Student: The target is bacterial 2-C-methyl-D-erythritol 2,4-cyclodiphosphate synthase.

Target sequence: MRVGFGFDVHRFAAGRPLILGGVRLEHDQGLDGHSDADVLAHAVIDALLGAAGLGDIGRWFPDTDPRYRGADSLGLLAQVVERLHAEGWRVVNVDATVVAEAPRLAPHAGAMAANLARILEVEAGRVNIKAATSEGMGFTGRREGIAAFAVCLLARSQGA

Starting minibinder: GGGSSEETRIAIAVALAEVFMAPMTVFPDGPPEKPTKKELKHAEKILKKLEKLYKKYGDKAIKAEKEEQEKFVEELRKRLAAQ

Tutor: Every structure and binding outcome here is predicted, and none is measured.

Student: The binder's loop residue P28 grazes target F139. Does P28→G improve affinity?

Tutor: No, predicted affinity is about steady. Glycine makes no lasting contact, which suggests the proline contributes little. The starting design remains our template, the best design so far.

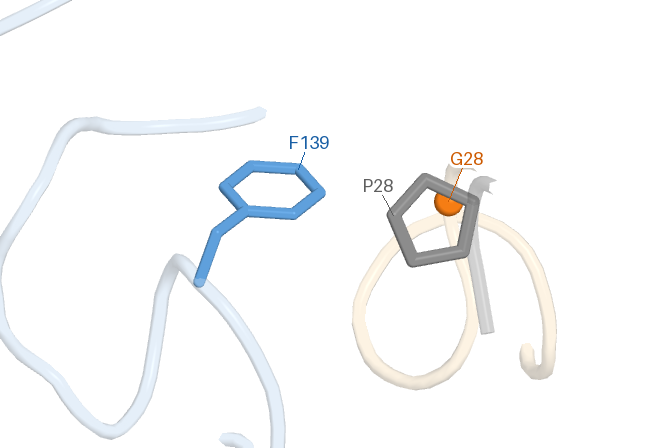
P28→G beside target F139, with the old side chain gray, the new one orange and target residues blue. In every panel, a dashed line is a polar contact in that particular model; the text counts only contacts that most of the models share.

Student: Is P28→M, at that same lightly touching position, predicted to strengthen or weaken binding?

Tutor: Predicted to strengthen it. Methionine lies against target F7, V9 and F139, so its long, flexible side chain probably reaches a hydrophobic patch that proline and glycine cannot fill. This variant becomes the template.

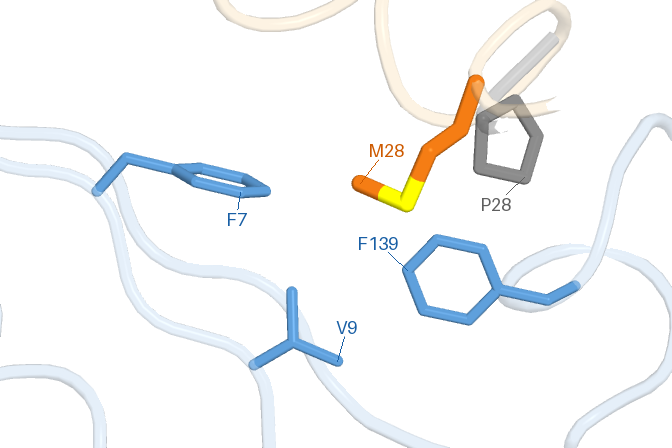
P28→M with target F7, V9 and F139.

Student: In the binder, first-helix A22 brushes target V99 and F149, M28 covers that patch, and second-helix E39 rests on target M137. Is binding diminished with A22→W, M28→F and E39→M together?

Tutor: Yes, predicted binding is diminished, and no reliable bound arrangement emerges. The larger rings may crowd the interface, but no single replacement can be blamed.

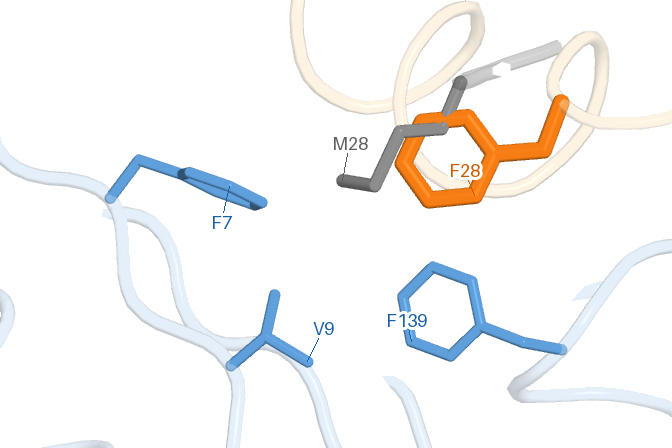
M28→F with target F7, V9 and F139.

Student: On the binder's first helix, E6 hydrogen-bonds to the backbone of target M1, I10 grazes target M1 and L153, and A13 has no stable contact. Would E6→R, I10→E and A13→G be an upgrade?

Tutor: No, a large predicted downgrade, with the binder's placement uncertain. Reversing a charge, putting a carboxylate near nonpolar residues and loosening the helix with glycine could each contribute.

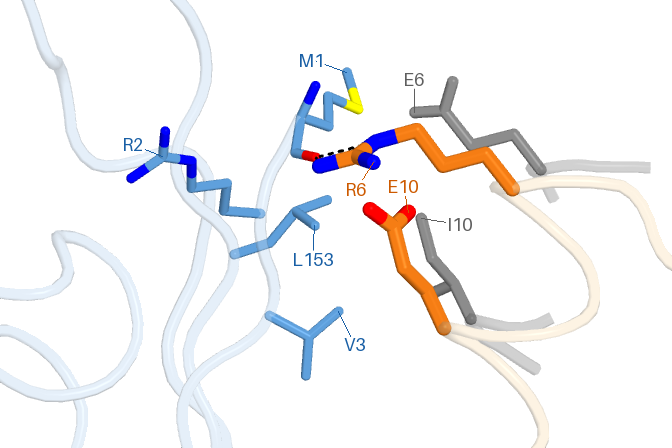
I10→E and E6→R with target M1, R2, V3 and L153.

Student: I need a binder at least as good as the template. Does A13→S alone, replacing that noncontacting alanine, clear the bar?

Tutor: Yes, it roughly matches it in the predictions. Serine brushes target F5, and binder D29 gains a salt bridge to target R142. Neither brings a clear benefit, so the template keeps A13.

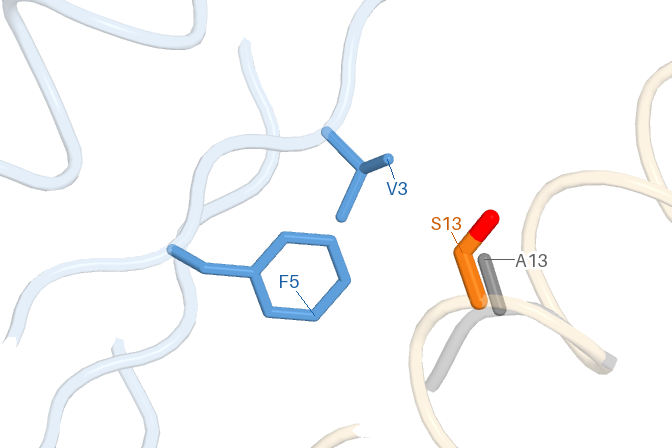
A13→S with target V3 and F5.

Student: Binder M21, in the first helix, sits against target F149. Your verdict on M21→K: tighter, looser or the same?

Tutor: Tighter, as modelled. Lysine keeps the F149 contact and also touches and hydrogen-bonds to target T97. Its carbon chain likely stands in for methionine while its amine adds a polar anchor, apparently outweighing the like charge of nearby target K130. K21 joins M28 in the template.

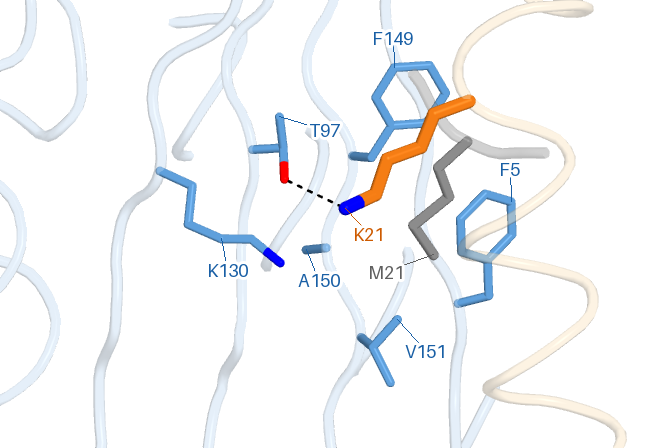
M21→K with target T97, K130, F149 and their neighbors.

Student: Further along that helix, binder T25 nestles against target V99, T140 and F149. Does T25→V improve affinity?

Tutor: No, predicted affinity drops. Valine swaps a hydroxyl for a methyl yet meets the same residues, so the contacts don't explain the loss. The template is unchanged.

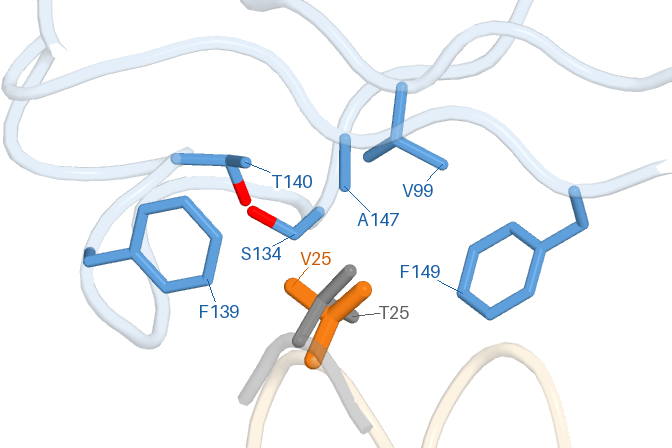
T25→V amid target residues including V99, T140 and F149.

Student: E18, on the binder's first helix, only skims target K130. Is E18→R predicted to strengthen or weaken binding?

Tutor: Predicted to weaken it greatly, leaving no dependable complex. Arginine puts a positive charge near the target's lysine, so repulsion is plausible.

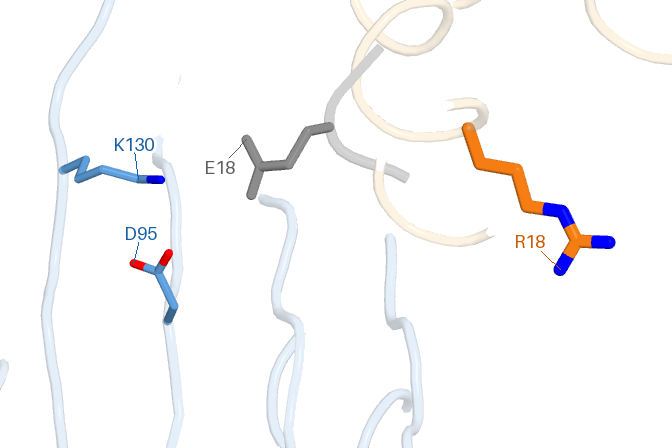
E18→R laid onto the template's pose, with target D95 and K130.

Student: Is binding diminished with E18→N, which puts a neutral residue by that lysine?

Tutor: Yes, sharply diminished in the prediction, again without a settled position. Added positive charge cannot explain both variants. Both remove the carboxylate, so its attraction to target K130 may matter more than the light contact suggests.

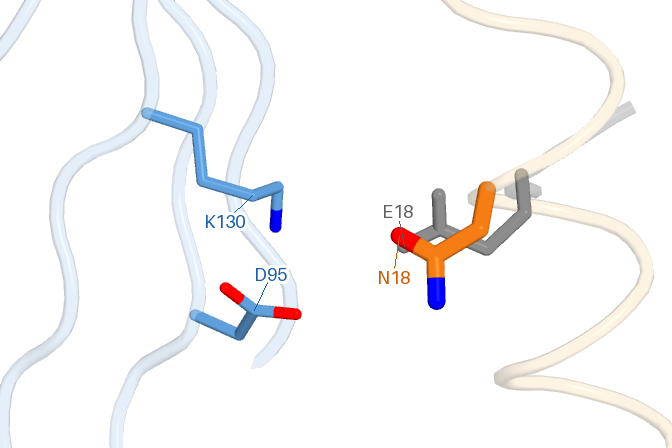
E18→N with target D95 and K130.

Student: Binder T25 meets target V99, T140 and F149. Binder V26 and second-helix K38 touch target M137, and K38 also contacts target E135, hydrogen-bonding to its backbone. Would T25→Y, V26→F and K38→F be an upgrade?

Tutor: No, a steep computed downgrade, with no trustworthy picture of the contacts. The rings may not fit, and phenylalanine's side chain cannot make lysine's hydrogen bond, but these effects aren't separated here.

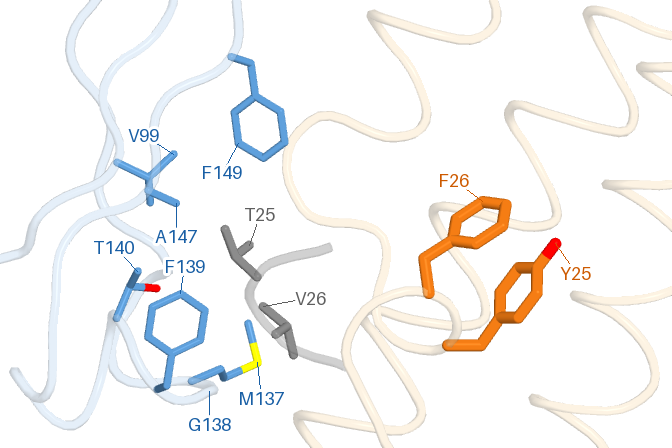
T25→Y and V26→F laid onto the template's pose, with target residues including V99, M137, T140 and F149.

Student: Binder V26 leans on target M137 from the first helix. Does V26→M alone at least match the template?

Tutor: No, it is predicted to fall far short, and its docking is unresolved. Methionine is hydrophobic too, so valine's compact shape may be what counts.

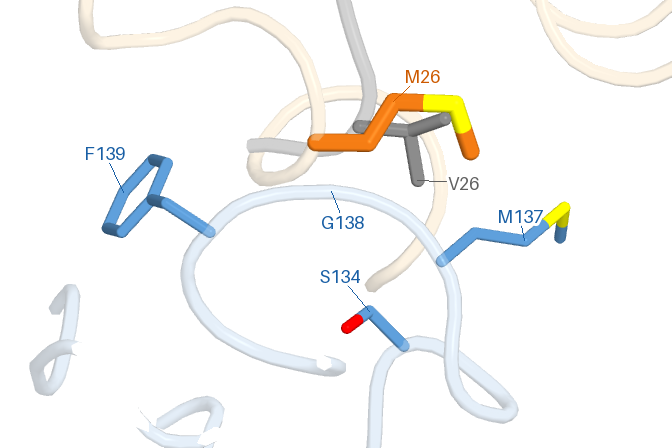
V26→M with target S134, M137, G138 and F139.

Student: And V26→Q, at the same contact with target M137: tighter, looser or the same?

Tutor: Much looser, by prediction, with no clear binding mode. Glutamine is longer than valine and also polar, and either could disturb a close nonpolar contact.

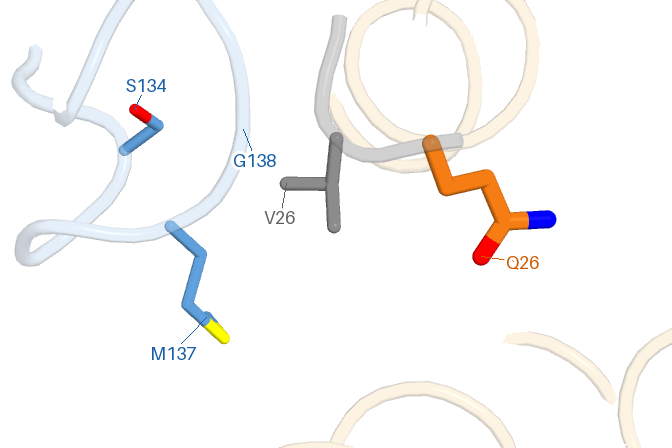
V26→Q with target S134, M137 and G138.

Student: Does V26→W, offering target M137 a ring in place of valine, improve affinity?

Tutor: No, expected affinity drops heavily, and the binder cannot be placed reliably. Methionine, glutamine and tryptophan differ in chemistry but are all bigger than valine, which points to limited room.

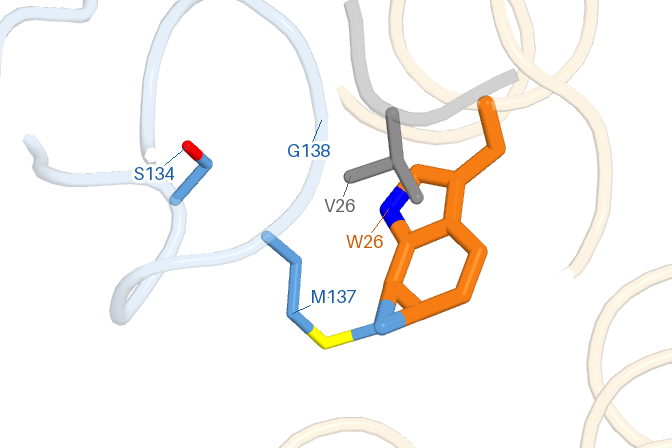
V26→W with target S134, M137 and G138.

Student: Binder M24, in the first helix, lies against target F7 and F149. Is M24→E predicted to strengthen or weaken binding?

Tutor: Predicted to weaken it severely, with no convincing complex. Burying a carboxylate against those rings would cost it its water without offering a charged partner, which probably explains the loss.

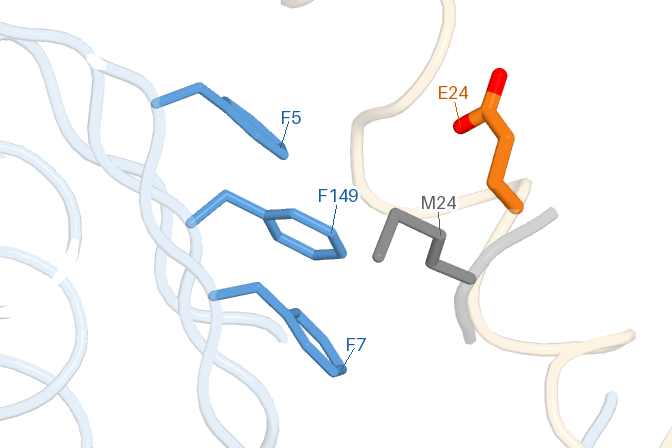
M24→E with target F5, F7 and F149.

Student: On the binder's second helix, H42 presses against target M137. Is binding diminished in the H42→G variant?

Tutor: Yes, modelled binding is greatly diminished, and the arrangement becomes uncertain. Glycine removes the contacting side chain and may also destabilize the helix.

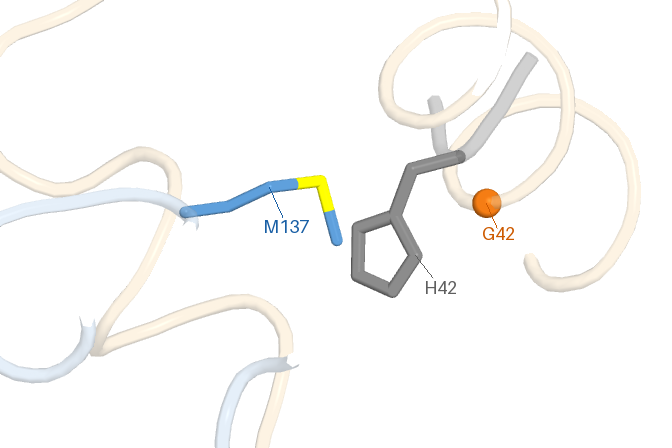
H42→G with target M137.

Student: Binder E39 rests on target M137 from the same helix. Suppose someone swaps in E39→A. Is that an upgrade?

Tutor: No, a major predicted downgrade, without a well-defined interface. Alanine suits helices, so the likelier cause is losing glutamate's reach toward M137, or its charge.

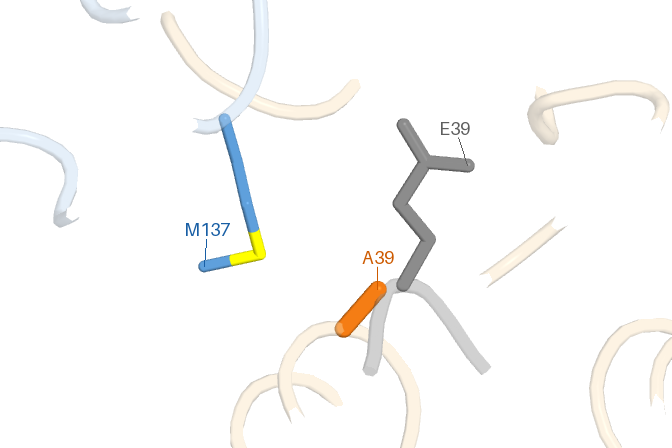
E39→A with target M137.

Student: Binder P23, in the first helix, and K34, in a loop, have no lasting target contact, while T25 meets target V99, T140 and F149. Does a variant with P23→Y, T25→V and K34→N at least equal the template?

Tutor: Yes, and it is predicted to surpass it by far, becoming the template. V25 contacts target V99, S134 and F149, while Y23 and N34 still make no steady contact. Elsewhere, binder F20 gains contact with target F7, binder D29 forms a salt bridge with target R142, and binder I10 loses contact with target V3.

Since T25→V alone is unfavorable, the gain seems to need one or both of the other replacements. Removing a helical proline might let the binder seat differently, but no variant isolates that.

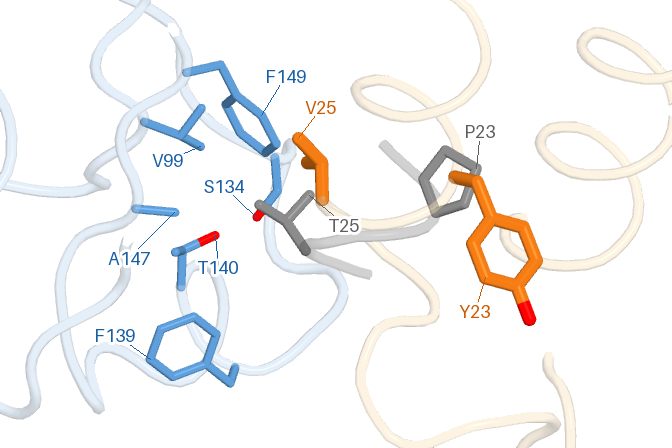
T25→V and P23→Y with target residues including V99, S134, T140 and F149.

Student: Which design is best overall?

Tutor: That one, carrying M21→K, P23→Y, T25→V, P28→M and K34→N. It is predicted to bind far better than the start, with a confidently modelled interface.

Final sequence: GGGSSEETRIAIAVALAEVFKAYMVVFMDGPPENPTKKELKHAEKILKKLEKLYKKYGDKAIKAEKEEQEKFVEELRKRLAAQ

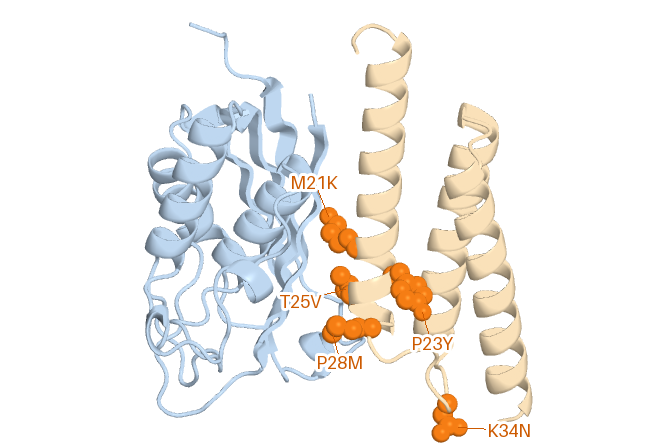
The final complex, with the target pale blue, the binder pale orange and side chains that differ from the start as orange spheres.

Student: So what does this target want from a binder?

Tutor: The predictions favor nonpolar side chains over the target's F5, F7, V9, V99, F139 and F149, supplied by binder A17, F20, M24, V25 and a flexible methionine at 28. Valine at 25 is favored only alongside Y23 and N34. Around target M137, they favor a compact valine at binder position 26, together with K38, E39 and H42.

Polar contacts complete the interface: binder K21 to target T97, binder D29 to target R142, and binder E6 and K38 to the backbones of target M1 and E135. Glutamate is also favored at binder position 18, near target K130.

On the binder, the predictions argue against enlarging V26, putting a negative charge at 24, removing the one at 18, or trimming E39 or H42.